# Nanobody variants against an Entamoeba FERM domain-containing protein

The target, an Entamoeba FERM domain-containing protein (possibly one domain of it): MTKVVTMRIRFPKTYPVIYKTLRVDGELTVKASIEFIAEALHMPPEDGIGLYLPSAKKWLDNGTTLATYQEDIGEEDNVEYKYLNGKDEEEEEGNKKKKSGGCIFL

The starting binder, a 118-residue nanobody (VHH): QLQLVESGGGLVQAGGSLRLSCTASGSSFFMGWFRQGPGKEREFVASILVRDGSTYYADSVKGRFTISRDNAKNTLYLQMNSLKSEDTAVYYCAAGTSISSLHFYPHWGKGTRVTVSS

The predicted pose of the binder on its target:
Amino acid sequence: MTKVVTMRIRFPKTYPVIYKTLRVDGELTVKASIEFIAEALHMPPEDGIGLYLPSAKKWLDNGTTLATYQEDIGEEDNVEYKYLNGKDEEEEEGNKKKKSGGCIFL
Amino acid sequence: QLQLVESGGGLVQAGGSLRLSCTASGSSFFMGWFRQGPGKEREFVASILVRDGSTYYADSVKGRFTISRDNAKNTLYLQMNSLKSEDTAVYYCAAGTSISSLHFYPHWGKGTRVTVSS
């Protein structure tokens, strides 16, 4: 039986939206889910993007089905769609004392 | 509006083969085939993830049916071999966003009938 995974997803600051809630087929792998999310935003899929659970401090494994993480996702306020190498995400939350990498005022 | 038109259905003896085609006016994340047998609910048969060509099959058809797609013609195929009477159904081409869940398929053709005689 197919499980629907509903996620409120937080995107990098360079994206056209900050948050979006999507219903995703839980039988998709995490990798295929990332591609679906990109298509829903009308964005090309980018290499080096992952899904991250900020409270659990865990990256979701690309080869695992999304439904495997359904309980973990349900415990999160947001799932983060972000670069594995940290490109952009730190500018917003840590900009008070922050490293550069992308300046908010640029 | 995405339009899907199936063809290739007909009467065939058990053990035989048929090839179904579906001409589409566009594509979706997944394209697939579903079927509805007499007195039964519509069920998943096969699907293809359009971006990378990955294919998925219901257990009842694995090894006998092959889904494929011609990107240039925007045409989806279902090659059905070793047909059984249980394969008798109206076959529907569909476009959606799931491996196998009807809930995620908003676009459907009108179907083509396949009858497998014993």
């Amino acid at each position: 039986m197919t499980k629907v995974v509903t996620m409120r997803i937080r995107f990098p600051k360079t994206y056209p939206v900050i948050y979006k809630t999507l219903r995703v087929d839980g039988e998709l792998t995490v990798k295929a889910s990332i591609e679906f999310i990109a298509e829903a935003l009308h964005m090309p899929p980018e290499d080096g993007i992952g899904l991250y659970l900020p409270s659990a401090k865990k990256w979701l494994d690309n080869g695992t089905t999304l439904a495997t993480y359904q309980e973990d996702i349900g415990e999160e306020d947001n799932v983060e769609y972000k670069y594995l190498n940290g490109k952009d995400e730190e500018e917003e939350e840590g900009n008070k004392k922050k490293k550069s990498g992308g300046c908010i005022f640029l | 509006q995405l339009q899907l038109v199936e063809s290739g259905g007909g009467l065939v003896q058990a053990g035989g083969s048929l090839r179904l085609s579906c001409t589409a006016s566009g594509s979706s994340f997944f394209m697939g085939w579903f079927r509805q047998g007499p007195g039964k609910e519509r069920e998943f048969v096969a699907s293809i993830l359009v971006r990378d060509g990955s294919t998925y099959y219901a257990d009842s058809v694995k090894g006998r049916f092959t889904i494929s797609r011609d990107n240039a013609k925007n045409t989806l195929y279902l090659q059905m071999n070793s047909l059984k009477s249980e394969d008798t159904a109206v076959y529907y081409c569909a476009a959606g966003t799931s491996i196998s869940s009807l809930h995620f398929y908003p676009h459907w053709g009108k179907g083509t009938r396949v009858t497998v005689s014993s």

The site on the target combined helical residues (Ala32, Glu35, Phe36, Glu39), strand residues (Val4, Arg23, Val24, Asp25) and loop residues (Thr2, Lys3, Glu27, Leu28, Pro45). Numbering runs sequentially along each chain and follows no antibody scheme.

All structures and effects on binding here were computed predictions, not measurements. Each trial put one mutation into the baseline, meaning the best binder so far, and ranked the variant against it.

## The binding loops

Trial 1 tested p.Ser101Arg in CDR3, the binder's third binding loop, and the model suggested that it hindered recognition of the target. Arginine might seem a natural partner for a site rich in acidic residues. However, neither the start nor the variant could be placed reliably on the target, so contacts could not explain the result.

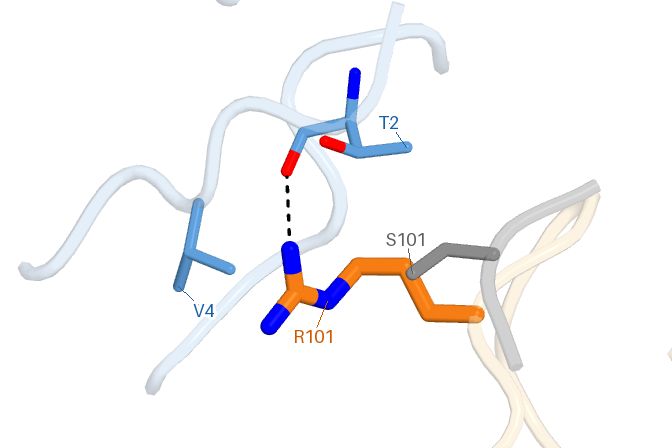
Binder mutation p.Ser101Arg, with the old side chain in gray, the new one in orange, and target Thr2 and Val4 in blue. Only one of the repeated predictions is pictured each time, with dashes for its possible hydrogen bonds; the text counts only contacts that most of the models share.

Following p.Phe29Ser in CDR1 (trial 2), the binder was predicted to bind less tightly. Trading an aromatic ring for a small hydroxyl-bearing side chain removed nonpolar surface that could have been buried. That was only a chemical inference, since the binding mode was uncertain both before and after.

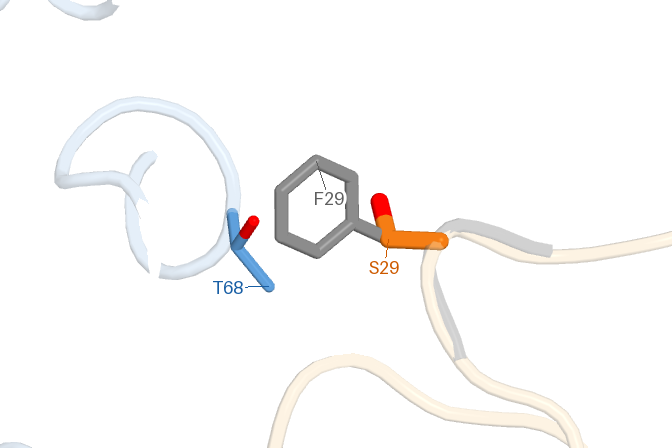
Binder mutation p.Phe29Ser with target Thr68, the old binder superimposed on the new pose.

In trial 3, the computed effect of p.Arg51Tyr in CDR2 was detrimental. A flexible, positively charged side chain became a neutral ring, but without a dependable complex for either version the cause stayed open. The starting sequence remained the baseline.

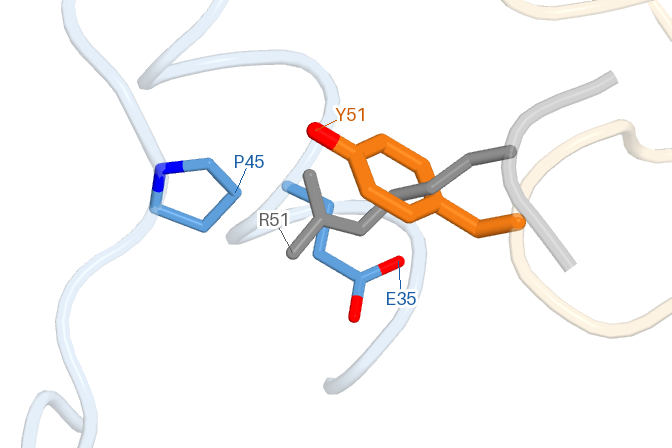
Binder mutation p.Arg51Tyr with target Glu35 and Pro45.

## CDR3 near target Phe36 and Asp25

With p.Thr97Ser in CDR3 (trial 4), the binder was expected to bind better. The model now settled on a defined complex, with binder Ser97 resting against target Phe36. Serine kept the hydroxyl and dropped threonine's methyl branch, which may have let the loop fit more comfortably beside the ring. This variant became the baseline.

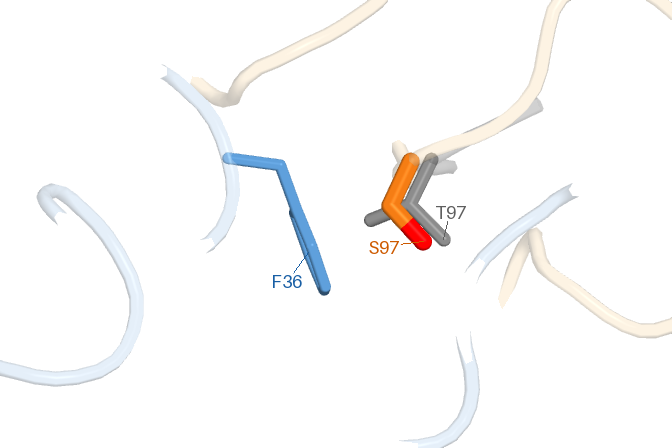
Binder mutation p.Thr97Ser with target Phe36.

After p.Ser98Asp at the next position (trial 5), the predicted affinity was lower. Binder Ser98 had lain against target Asp25 and hydrogen-bonded to it, whereas the variant had no reliable placement. Putting one carboxylate next to another probably turned that attraction into repulsion, and the mutation was dropped.

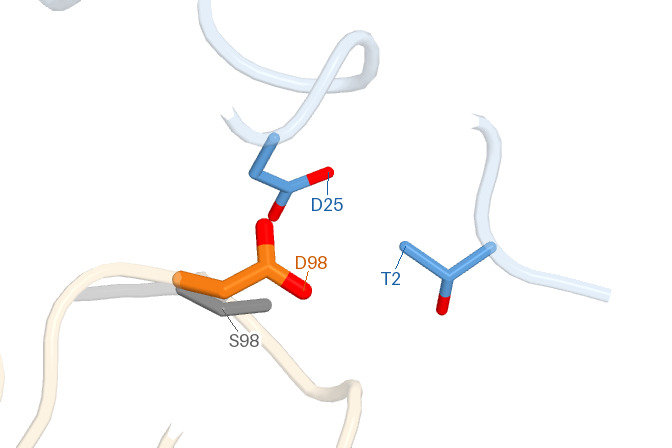
Binder mutation p.Ser98Asp with target Thr2 and Asp25, the variant superimposed on the earlier design's pose.

## CDR1 and the target helix

Variant p.Phe29Val (trial 6) was predicted to be strongly affinity-lowering. In the baseline, binder Phe29 lay across target Glu35, Phe36 and Glu39, while with valine the complex became uncertain. A phenyl ring can pack against both another ring and the methylene groups of glutamates. Valine, although hydrophobic, was presumably too short to cover this patch.

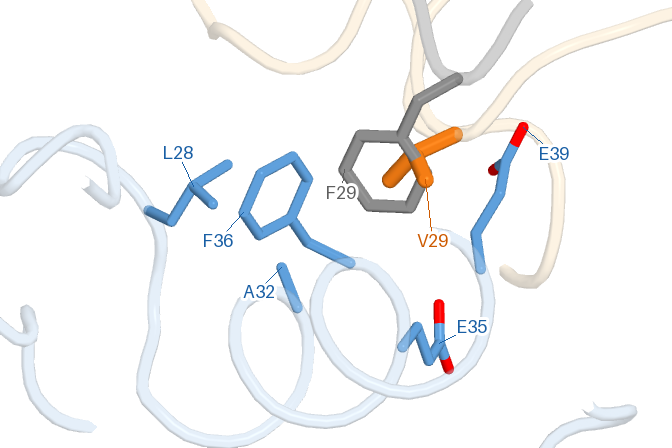
Binder mutation p.Phe29Val with target Leu28, Ala32, Glu35, Phe36 and Glu39.

For p.Phe29Lys (trial 7), the model suggested severely hindered recognition. Lysine could in principle have paired with target Glu35 or Glu39, yet no trustworthy arrangement replaced the ring's contacts with the helix. This patch apparently valued packing over an opposite charge, and the baseline kept Phe29.

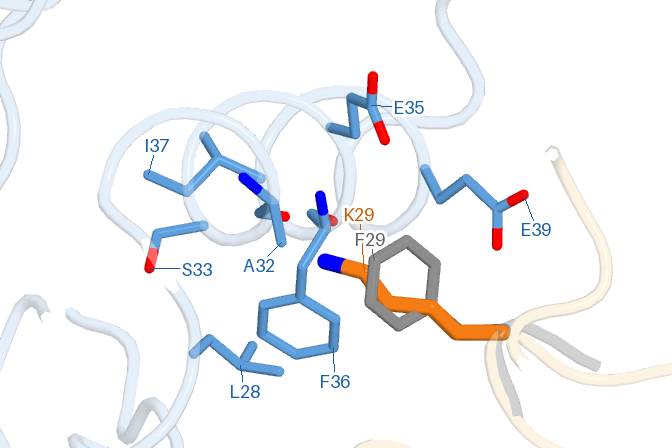
Binder mutation p.Phe29Lys, overlaid on the earlier design's pose, with target residues including Ala32, Glu35, Phe36 and Glu39.

## Target Glu27 and the helix face

Following p.Ser100Arg in CDR3 (trial 8), the binder was predicted to hold the target more tightly. Binder Ser100 had only grazed target Glu27, whereas Arg100 formed a salt bridge with it. The longer, positively charged side chain plausibly gained an interaction at a position that had little to lose. Arg100 joined Ser97 in the baseline.

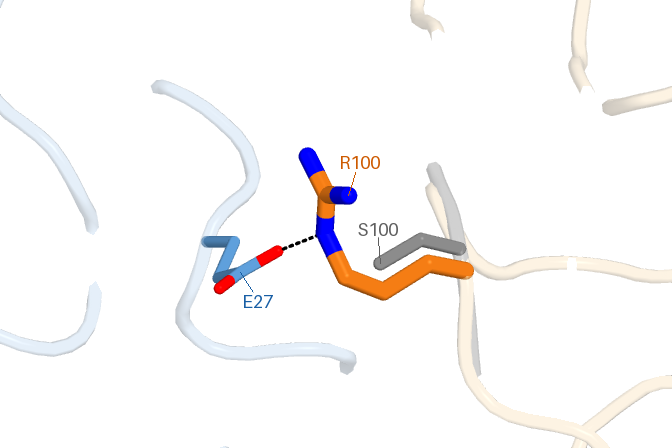
Binder mutation p.Ser100Arg with target Glu27.

The modelled effect of p.Phe29Tyr (trial 9) was highly detrimental. One added hydroxyl was enough to turn defined packing against target Glu35, Phe36 and Glu39 into an unresolved binding mode. There may have been no room at the tip of the ring, or the hydroxyl may have been costly to bury. Either way, being aromatic was not sufficient.

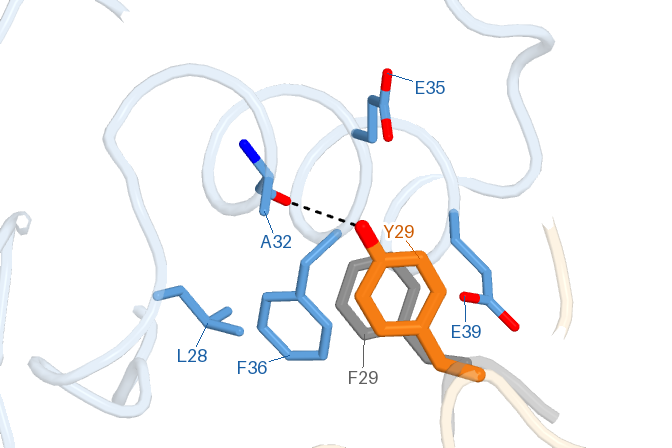
Binder mutation p.Phe29Tyr with target Leu28, Ala32, Glu35, Phe36 and Glu39.

With p.Ser97Val (trial 10), the binder was expected to bind worse. Val97 still contacted target Phe36, but farther along CDR3 the hydrogen bond from binder Ser101 to target Thr2 disappeared. Valine and the original threonine both branch at the beta carbon, and both ranked below serine, which suggested that a branch here disturbed the seating of the loop. Ser97 stayed.

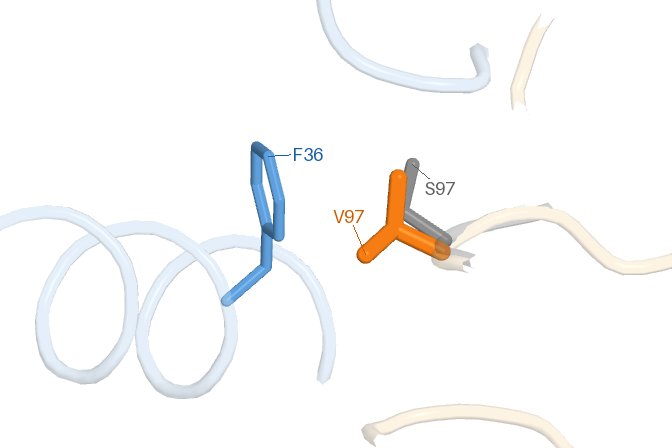
Binder mutation p.Ser97Val with target Phe36.

## CDR2 near target Pro45

After p.Arg51Gly (trial 11), the computed affinity was lower. Binder Arg51 had leaned on target Pro45, and glycine made no consistent contact with the target. Arginine's long side chain offers packing surface as well as charge, and losing it was a likely cost. Bulk alone seemed not to be the answer, since tyrosine had also ranked lower in the starting background.

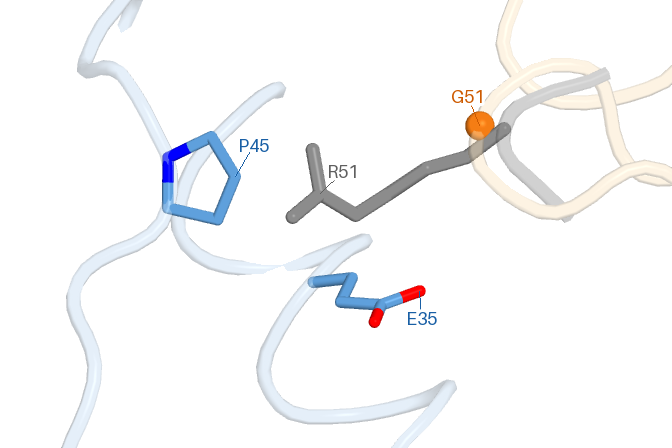
Binder mutation p.Arg51Gly with target Glu35 and Pro45.

## CDR3 along target Asp25 to Leu28

Variant p.Ile99Asp (trial 12) was modelled as sharply affinity-lowering. Binder Ile99 had made a backbone hydrogen bond to target Asp25 and nestled against target Glu27 and Leu28. The aspartate variant could not be positioned with any certainty. It probably suffered both from lost hydrophobic packing and from bringing a negative charge to an acidic stretch.

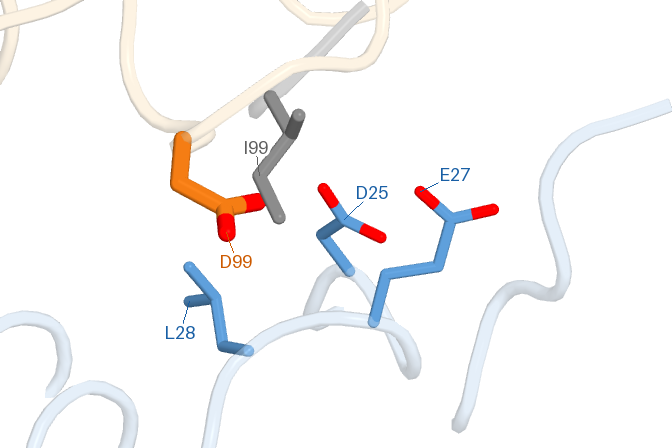
Binder mutation p.Ile99Asp with target Asp25, Glu27 and Leu28.

The model suggested that p.Ile99Thr (trial 13) greatly hindered recognition. Again the contacts with target Asp25, Glu27 and Leu28 gave way to an ill-defined complex. Threonine is neutral and keeps isoleucine's beta branch, so charge repulsion could not account for both results. The shared loss was nonpolar bulk, which may also have held the backbone in place for its hydrogen bond.

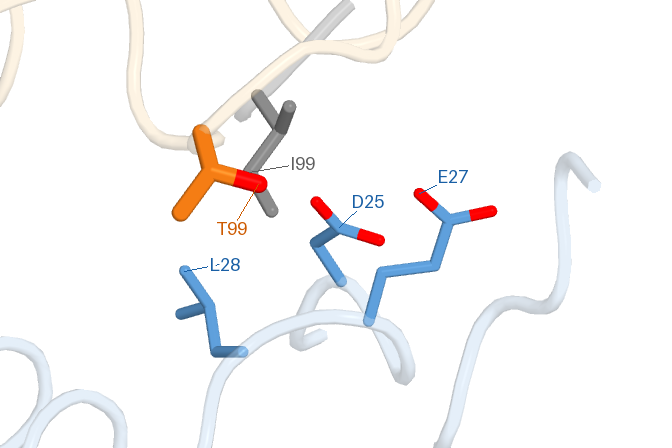
Binder mutation p.Ile99Thr with target Asp25, Glu27 and Leu28.

## CDR1 and CDR2 at the helix

Following p.Phe29Thr (trial 14), the binder was predicted to bind far less tightly. The ring that had covered target Glu35, Phe36 and Glu39 was gone, and no clear binding mode emerged. Threonine is about as short as valine and more polar, so the result fitted a need for a broad nonpolar surface here.

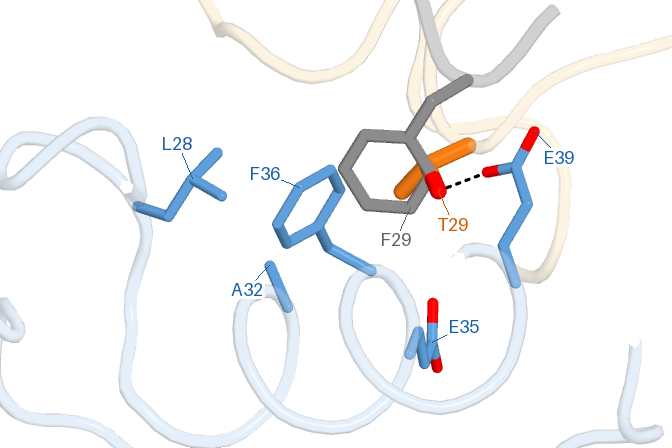
Binder mutation p.Phe29Thr with target Leu28, Ala32, Glu35, Phe36 and Glu39.

In trial 15, the predicted effect of p.Leu49Val in CDR2 was strongly detrimental. Binder Leu49 had made only glancing contact with target Ala32, yet the valine variant lost its well-defined placement. So slight a contact did not explain so large a drop, although leucine may have supported the neighbouring loops. The baseline still carried only p.Thr97Ser/p.Ser100Arg.

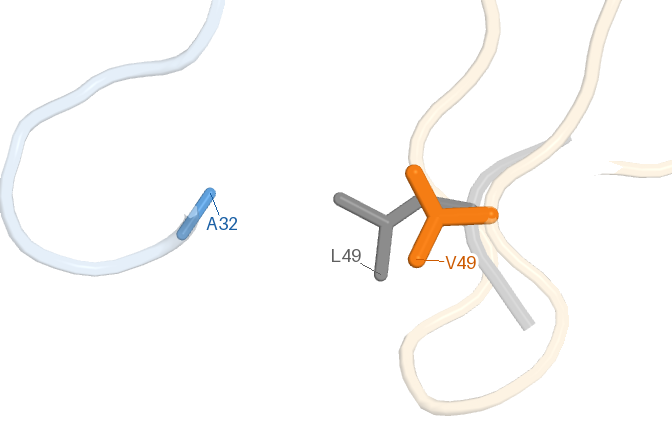
Binder mutation p.Leu49Val with target Ala32.

## Target Asp25 and the helix face

With p.Ser98Gly in CDR3 (trial 16), the binder was expected to bind much better. Binder Ser98's hydrogen bond and packing with target Asp25 dwindled to a faint touch from Gly98, and binder Phe104 lost its contact with target Arg23. The contacts therefore did not explain the gain. Glycine can adopt backbone angles that are less accessible to serine or aspartate, so it may have relaxed the loop. Gly98 was carried into the baseline.

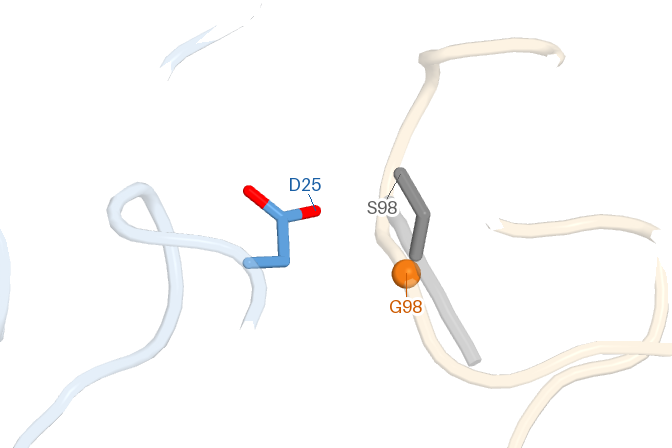
Binder mutation p.Ser98Gly with target Asp25.

After p.Phe29Met (trial 17), the predicted affinity was much lower. Binder Met29 still reached target Glu35 and Phe36, but it contacted target Ala32 in place of Glu39, and binder His103 came away from target Thr2. A flexible hydrophobic chain apparently could occupy the patch without reproducing the fit of a flat, rigid ring. Phe29 was retained.

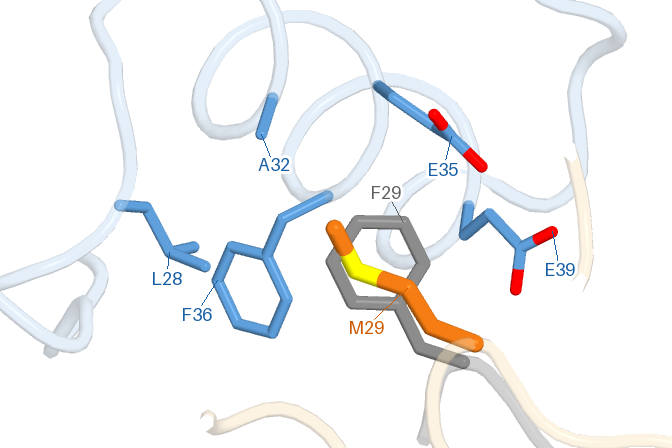
Binder mutation p.Phe29Met with target Leu28, Ala32, Glu35, Phe36 and Glu39.

## The whole interface

The top-ranked variant was p.Thr97Ser/p.Ser98Gly/p.Ser100Arg, which had a confidently modelled interface and was predicted to bind far better than the start.

Its sequence: QLQLVESGGGLVQAGGSLRLSCTASGSSFFMGWFRQGPGKEREFVASILVRDGSTYYADSVKGRFTISRDNAKNTLYLQMNSLKSEDTAVYYCAAGSGIRSLHFYPHWGKGTRVTVSS

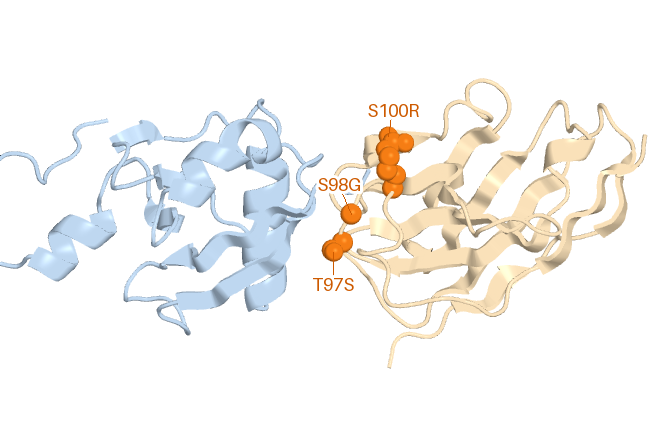
The whole final complex, with the target in pale blue, the binder in pale orange and the side chains changed by p.Thr97Ser/p.Ser98Gly/p.Ser100Arg as orange spheres.

In this complex, binder Phe29 covered target Glu35, Phe36 and Glu39, and binder Ser97 also met target Phe36. Binder Arg51 lay against target Pro45 and Glu35, forming a salt bridge with the latter. Binder Ile99 kept its backbone hydrogen bond to target Asp25 and its packing against target Glu27 and Leu28, while binder Arg100 paired with target Glu27.

Around these, binder Phe30 contacted target Leu28, and binder Phe104 rested on target Val4, Val24 and Asp25. Target Thr2 met binder Ser101 and His103, with a hydrogen bond to the serine. Binder Phe30, His103 and Phe104 were never varied, so their importance went untested.

For a binder to this site, the predictions favored two hydrophobic anchors: phenylalanine at position 29 against the target helix, and isoleucine at 99 beside target Leu28. They also favored leucine at binder position 49 despite its sparse contact, small unbranched residues in CDR3 (serine at 97 and 101, glycine at 98), and arginines at 51 and 100 within reach of target glutamates. They disfavored aspartate at 98 or 99, beta branching at 97, smaller polar residues at 99, and every tested replacement for Phe29, even tyrosine and methionine. Added positive charge was favored at 100, where it formed a salt bridge, but not at 29 or 101, so the site's acidity was no reason to add it everywhere.